An antibody facing this site on UPF0235 protein D1222_01615, from Alphaproteobacteria, has to deal with mixed chemistry. A helix and the tail after it carry acidic side chains beside nonpolar ones, while nearby strands offer leucines, a proline and a histidine. Covering nonpolar surface is generally favorable, but each charged or polar group that loses its water in the process needs a new partner.

Target sequence: MRLSVRVTPNASADRIEDLTHDADGRPSLKVRVRAVPEKGKANVAVEALLAKALGLPKSAVKVVTGQASRTKGVDIETENGSAAARQIEEWMGDG

Starting antibody Fv: VH: EVQLVQSGAEVKKPGSSVKVSCKASGGIFLEYAISWVRQAPGQGLEWMGGILLMIDYTNYAQKFQGRVTITADESTSTAYMELSSLRSEDTAVYYCARKKNFKKRKDSSWGQGTLVTVSS VL: NFMLTQPHSVSESPGKTVTISCTRSSGSIGSSYVYWYQQRPGSAPTTVIYRNSDRLSGVPDRFSGSIDSSSNSASLTISGLKTEDEADYYCQSRDRDTVSRVFGGGTKLTVL

Modelled complex:
């Protein structure tokens, strides 16, 4: 599955926050990372944060679009009905 | 104003399939989760499955696993539910419903329902 | 993998208050949000309570939802009953261990 994230680098904490929108009005998950936005460090921090939050190995989470942008596409390798997929549903506000 | 408009009533033979459409207007399509819920005559509501549109993530109730397929088309703001291998006990009104809790905005609406009658 | 049990029917006079219970058979009622739906005869359901206690826009404030962890139940309370409140009412919750959404069996409210 692919998740759109909006990244704030140089933050005081690594944190998954609420939804926001990109410039096209599409929803994105707000994410804060302490890492600087240089040399892919923010991307690695985003991958690590999401993998930890979803209980997945780091190799299952990869930034695949927007590597130089604050709005990133993130591939998450997991199966439908997994614990990770259910956690993503909770982040998106599904009841 | 948020509306869900479903396709018209259908009469089907046992063993066939039905595909019900649910066209959304109002709001941003990808912000919603869409559920499919059915109601047999004189009975309560039964959840069949749903889709989380933002990540194209589908789930099905175990009872319907292997017979139900839920899809969506963002370009037309339309969700679909297809139920295969129809039996007489699948005679019901089929509803689509959508929910979101984005930026603390609560939104929940239901389609008008689609009667599917399965008879030989 | 749980059930939500509602009374089959309740009745009360106009102007009075009614409470419809929704009891979870296993696991905590507080582990997932509870939704309440109203279905008038011949009509599609409408959502009246979102996420335990929140009314949607256009829902009268005489409708309220609550959670009681000691009885492992949710409740829909309707005060100042009107004849237009005569409908079937369903609770719904999510099983966090599965993807399933579970509906209560429904309660027919009669306003006499």

Residues are numbered sequentially along each chain, not by an antibody scheme. Antibody residues are marked heavy or light, and all others belong to the target. Each mutant is built on the best design so far, called the parent, and compared with it. Every structure, and every verdict on whether binding rises, falls or holds, is computed rather than measured.

## Mutant 1: heavy F102Y/light R96Q

Predicted engagement of the target wanes with heavy F102Y/light R96Q. In the parent, heavy F102 in CDR-H3 lies against target L19, T20 and H21. Light R96 in CDR-L3 forms a salt bridge with E90 and a backbone hydrogen bond to R86.

The mutant cannot be placed reliably, so its contacts are unknown. Glutamine gives up the charge that pairs with E90, and tyrosine adds a hydroxyl that may lack a partner. Either could be responsible.

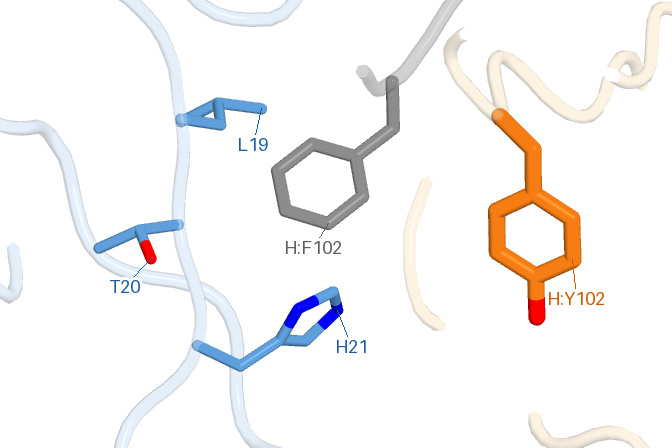
Heavy F102Y, overlaid on the parent's pose near target L19, T20 and H21, with the old side chain gray, the new one orange and target residues blue. Throughout, dashed lines are the polar contacts of just the one model drawn; the discussion ignores those that don't recur across predictions.

## Mutant 2: heavy Y57N

For heavy Y57N, the modelled interface binds worse. This CDR-H2 tyrosine touches target M1, N80, A85 and E89 and hydrogen-bonds to the backbone of G81. No dependable structure emerges for the mutant, but asparagine, though able to hydrogen-bond, probably lacks the reach and surface to replace the ring.

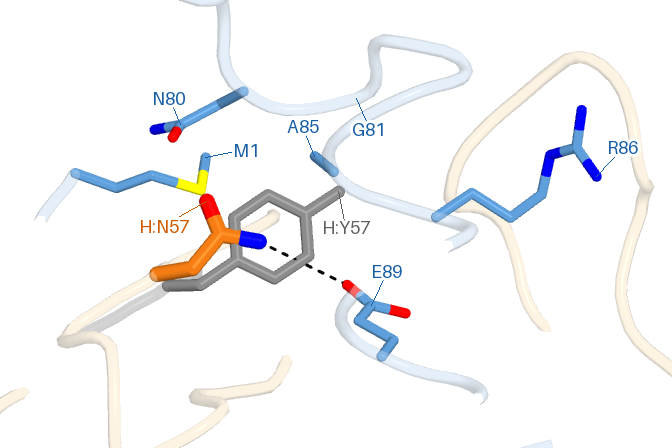
Heavy Y57N among target M1, N80, G81, A85 and E89.

## Mutant 3: light R51F

With light R51F, predicted binding deteriorates relative to the parent. The CDR-L2 arginine only grazes target G93 and D94, and the phenylalanine's position is uncertain. Charges act beyond direct contact, so a positive residue near the acidic tail may contribute more than its slight touch suggests.

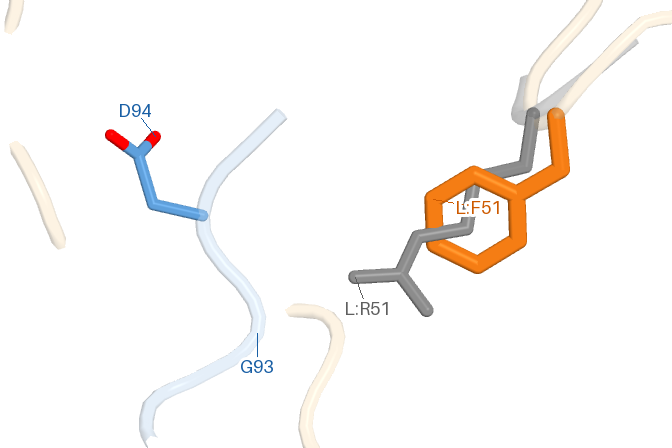
Light R51F, overlaid on the parent's pose beside target G93 and D94.

## Mutant 4: light Y35T

Versus the parent, light Y35T is predicted to be the weaker binder. This CDR-L1 tyrosine has no consistent contact with the target, and the mutant yields no trustworthy arrangement, so contacts do not explain the result. The ring might support the neighboring loops.

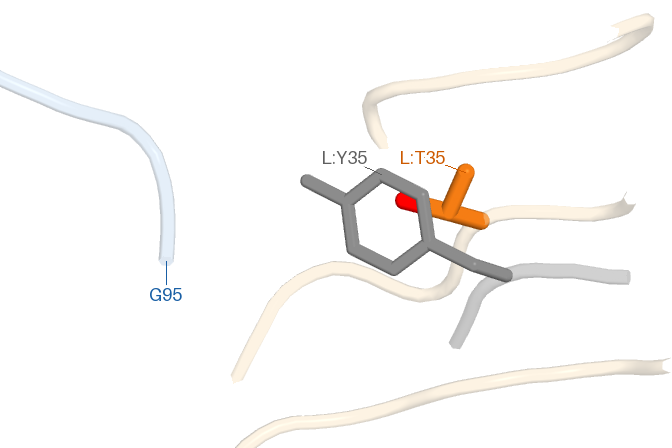
Light Y35T, shown with target G95.

## Mutant 5: heavy E31H/light R101K

The computed interaction of heavy E31H/light R101K loses a great deal of strength against the parent. Heavy E31 in CDR-H1 hydrogen-bonds to target H21 and rests against both H21 and P27. Light R101 in CDR-L3 forms salt bridges with E89 and D94.

How the mutant sits is unresolved. Histidine removes an acidic partner for H21, while lysine keeps the positive charge but loses arginine's broad, forked end, which suits bridging between carboxylates. The loss cannot be assigned to either alone.

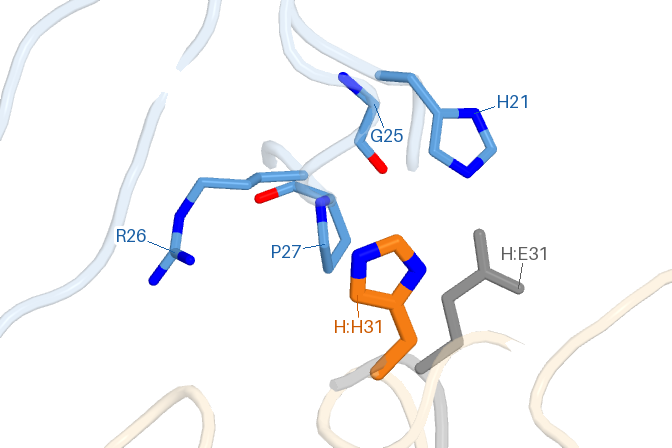
Heavy E31H, overlaid on the parent's pose near target H21, G25, R26 and P27.

## Mutant 6: heavy F102I

As far as predicted binding goes, heavy F102I is detrimental. Isoleucine is still hydrophobic, but there is no reliable model of it against target L19, T20 and H21. A flat ring probably covers this stretch of strand better than a short, branched side chain. The starting design remains the parent.

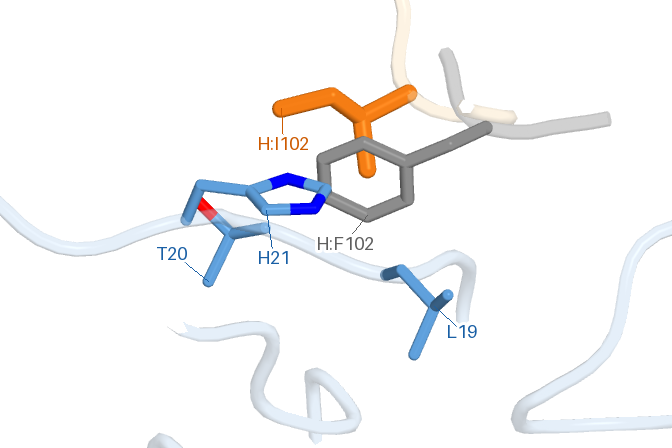
Heavy F102I beside target L19, T20 and H21.

## Mutant 7: heavy E31D

With heavy E31D, predicted engagement of the target intensifies greatly. Aspartate keeps the hydrogen bond and packing with target H21 but no longer touches P27. Elsewhere, light Y33 comes to rest on G95.

Aspartate offers the same carboxylate on a shorter, less flexible arm, so it may hold H21 at a lower cost in freedom of movement. The contacts alone do not account for so large a gain. This mutant becomes the parent.

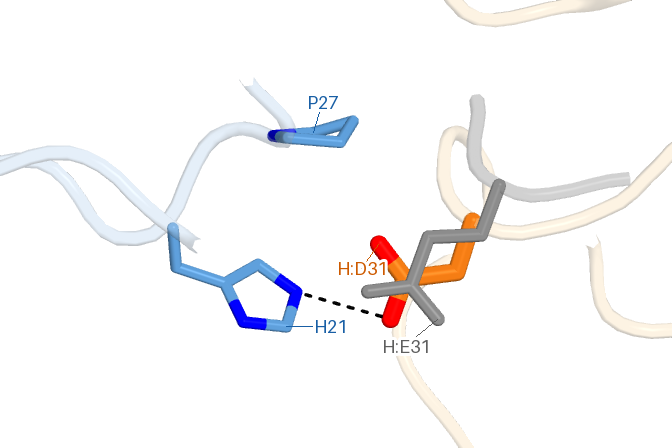
Heavy E31D with target H21 and P27.

## Mutant 8: heavy I55A

For heavy I55A, the modelled interface binds about as well as before. The CDR-H2 isoleucine leans on target L3, whereas alanine only brushes M1, R2 and L3. In this parent the extra packing appears to add little. The mutation is not carried forward.

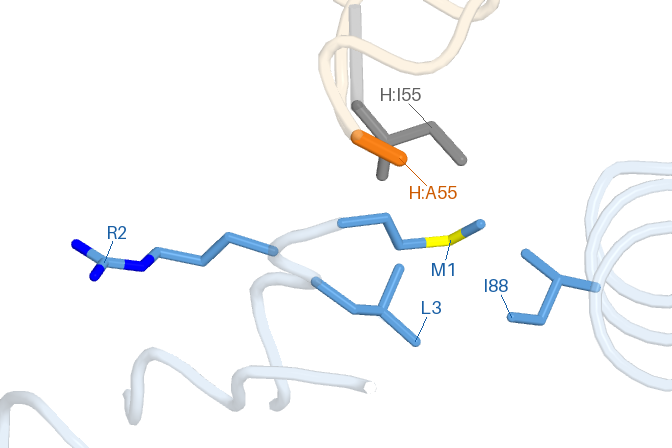
Heavy I55A near target M1, R2, L3 and I88.

## Mutant 9: heavy Y57T

Heavy Y57T lowers predicted binding relative to the parent. Threonine loses the tyrosine's broad packing and its hydrogen bond to target G81, keeping just a faint touch on E89. Other contacts change too: heavy I55 trades L3 for M92, light Y33 leaves G95, and light R94 loses a hydrogen bond to the backbone of R86. Together with the asparagine result, this suggests that a small polar residue cannot stand in for the ring.

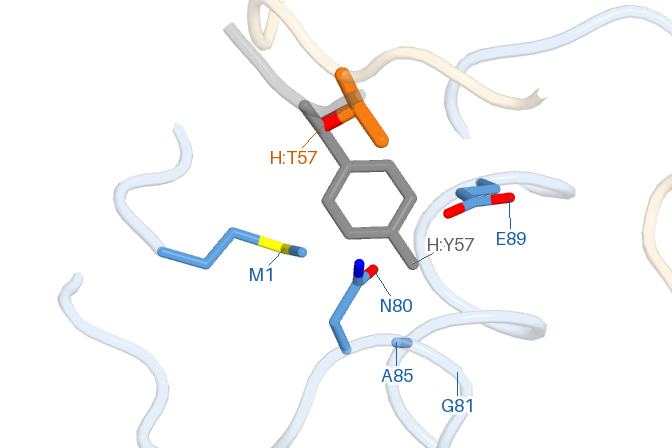
Heavy Y57T among target M1, N80, G81, A85 and E89.

## Mutant 10: light S32Q

Versus the parent, light S32Q is expected to be about an equally good binder. The CDR-L1 serine makes no lasting contact, and glutamine just reaches target E90. Light R94 also gains a salt bridge with E90, a reminder that an added contact need not bring a net benefit. The parent keeps serine.

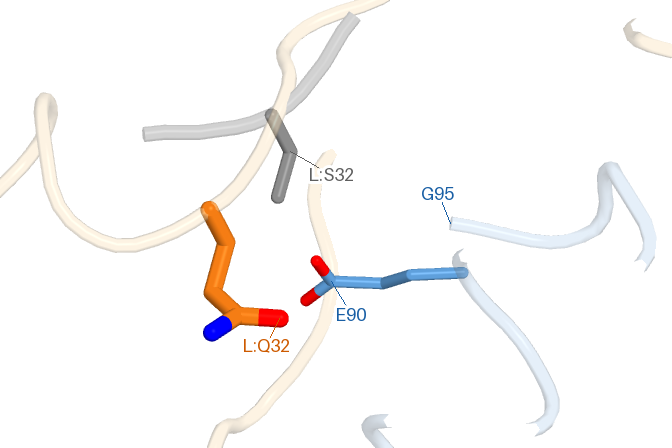
Light S32Q with target E90 and G95.

## Mutant 11: heavy L52I/F102W

The computed interaction of heavy L52I/F102W gains strength over the parent. In CDR-H2, isoleucine keeps leucine's contacts with target E89 and M92 and adds D94. Tryptophan covers L19, T20, H21 and P27, as phenylalanine does in this parent. Meanwhile, light R94 moves against the like-charged R86, and light Y33 loses G95.

This comparison alone cannot say which mutation helps. Both pass into the new parent.

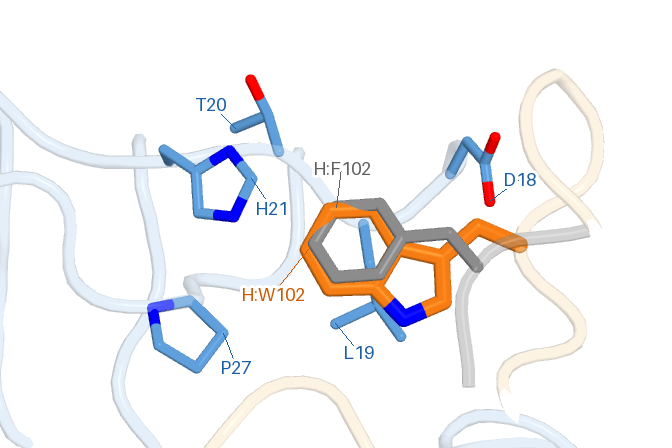
Heavy F102W against target L19, T20, H21 and P27.

## Mutant 12: heavy I55A

As far as predicted binding goes, heavy I55A is detrimental in this parent. Again, packing against target L3 gives way to a glancing touch, here on R2 and L3. The contacts do not show why a previously neutral mutation now costs something. Heavy L52I/F102W may have made the interface more dependent on this position, so a tolerance seen in one parent needs rechecking in the next. Isoleucine stays.

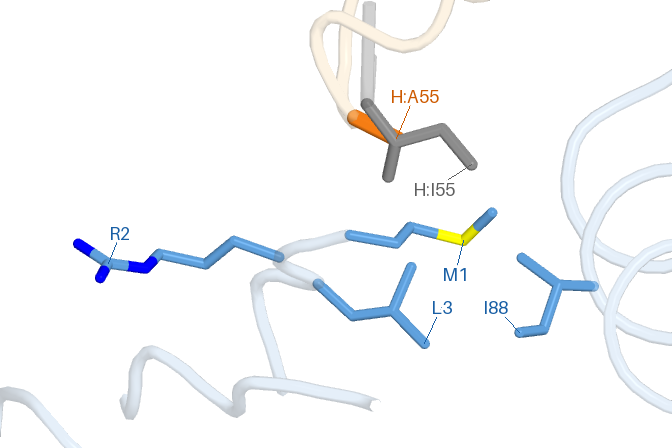
Heavy I55A beside target M1, R2, L3 and I88.

## Mutant 13: heavy W102F

Predicted engagement of the target intensifies with heavy W102F. Phenylalanine keeps target L19, T20 and H21 and lets go of P27. Its CDR-H3 neighbors gain contacts: heavy N101 meets M92 and forms a backbone-to-backbone hydrogen bond with G93, and heavy K103 lies against W91. Light R94 stops pressing on R86 and E89, ending the close approach of like charges. The smaller ring may let the loop settle better.

This mutant becomes the parent. It differs from mutant 7 only by heavy L52I, which points to that mutation as the source of the gain in mutant 11.

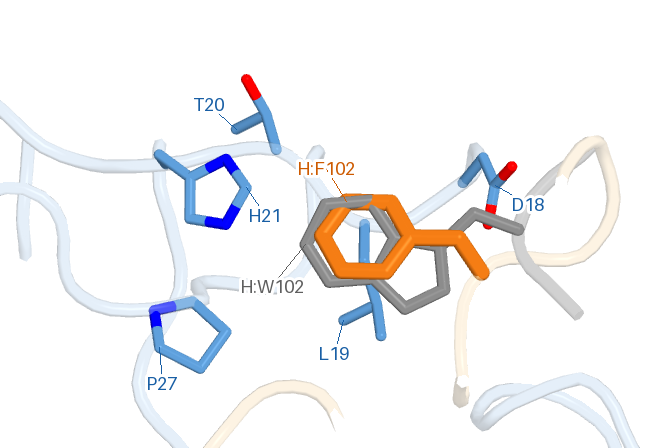
Heavy W102F against target L19, T20, H21 and P27.

## Mutant 14: heavy K103R/light R94Y

For heavy K103R/light R94Y, the modelled interface binds far worse. Heavy K103 makes a backbone hydrogen bond to target D18 and touches D18, W91 and G93. Arginine keeps only the packing with D18 and makes a new backbone bond with M92. Light R94 in CDR-L3 forms salt bridges with E89 and E90, and both touches D94 and hydrogen-bonds to its backbone, whereas tyrosine merely skims R86, E89 and E90.

The hydrogen bonds from heavy Y57 to G81 and heavy N59 to E89 also disappear, as does heavy F102's contact with T20. Losing charge at the acidic helix is a plausible cause, but neither mutation is tested alone, and neither is kept.

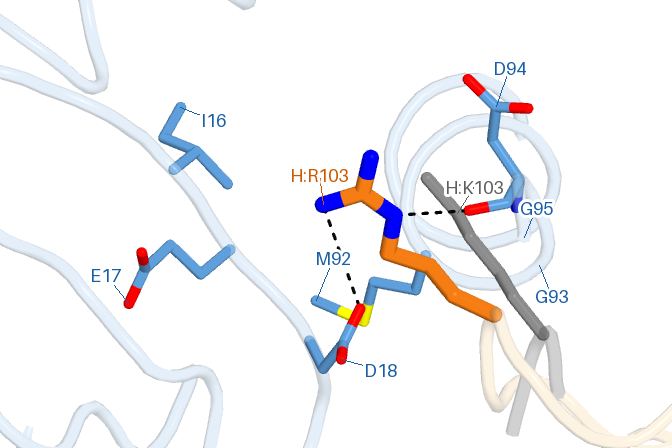
Heavy K103R near target D18, M92, G93 and D94.

## Mutant 15: heavy I28N/M54F

With heavy I28N/M54F, predicted binding deteriorates sharply relative to the parent. In CDR-H1, asparagine exchanges isoleucine's packing against target H21 for a hydrogen bond to the backbone of G25. In CDR-H2, phenylalanine keeps methionine's contacts with P27 and M92 but meets S4 instead of L19.

Heavy K103 gains a salt bridge with D18 but loses its backbone bond there and its contact with W91. Heavy N101 loses its bond to G93, while light R94 gains one to the backbone of R86. A rigid ring may fit poorly where methionine can bend, or uncovering H21 may be costly, and the two effects cannot be separated. The parent stands.

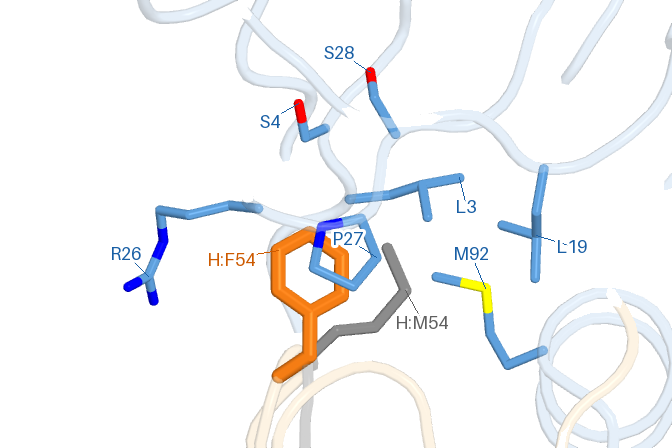
Heavy M54F among target S4, L19, P27 and M92.

The best design is mutant 13, which carries heavy E31D/L52I and is predicted to bind far better than the start.

Final sequence: VH: EVQLVQSGAEVKKPGSSVKVSCKASGGIFLDYAISWVRQAPGQGLEWMGGIILMIDYTNYAQKFQGRVTITADESTSTAYMELSSLRSEDTAVYYCARKKNFKKRKDSSWGQGTLVTVSS VL: NFMLTQPHSVSESPGKTVTISCTRSSGSIGSSYVYWYQQRPGSAPTTVIYRNSDRLSGVPDRFSGSIDSSSNSASLTISGLKTEDEADYYCQSRDRDTVSRVFGGGTKLTVL

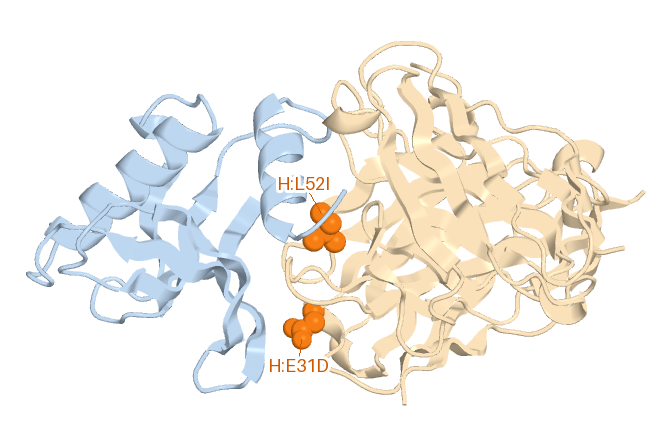
The final complex, with the target pale blue, the antibody pale orange and the side chains of heavy E31D/L52I as orange spheres.

Along the target's strands, the predictions favor a short acid at heavy 31 to hydrogen-bond with H21, and phenylalanine over isoleucine or tryptophan at heavy 102 to cover L19 through H21. In CDR-H2 they favor isoleucine at heavy 52 against E89 and M92, isoleucine at heavy 55 against L3, and tyrosine at heavy 57, spanning M1, the N80 loop and the helix. Nonpolar heavy I28 and M54 are worth keeping, although they are only tested together.

Facing the acidic helix and tail, the predictions favor arginine at light 51 and, on the weaker evidence of paired mutations, arginines at light 94, 96 and 101, with lysine at heavy 103 between D18 and W91. They argue against removing those positive charges, shrinking the tyrosines at heavy 57 or light 35, and assuming that a larger ring or an extra contact means a better fit.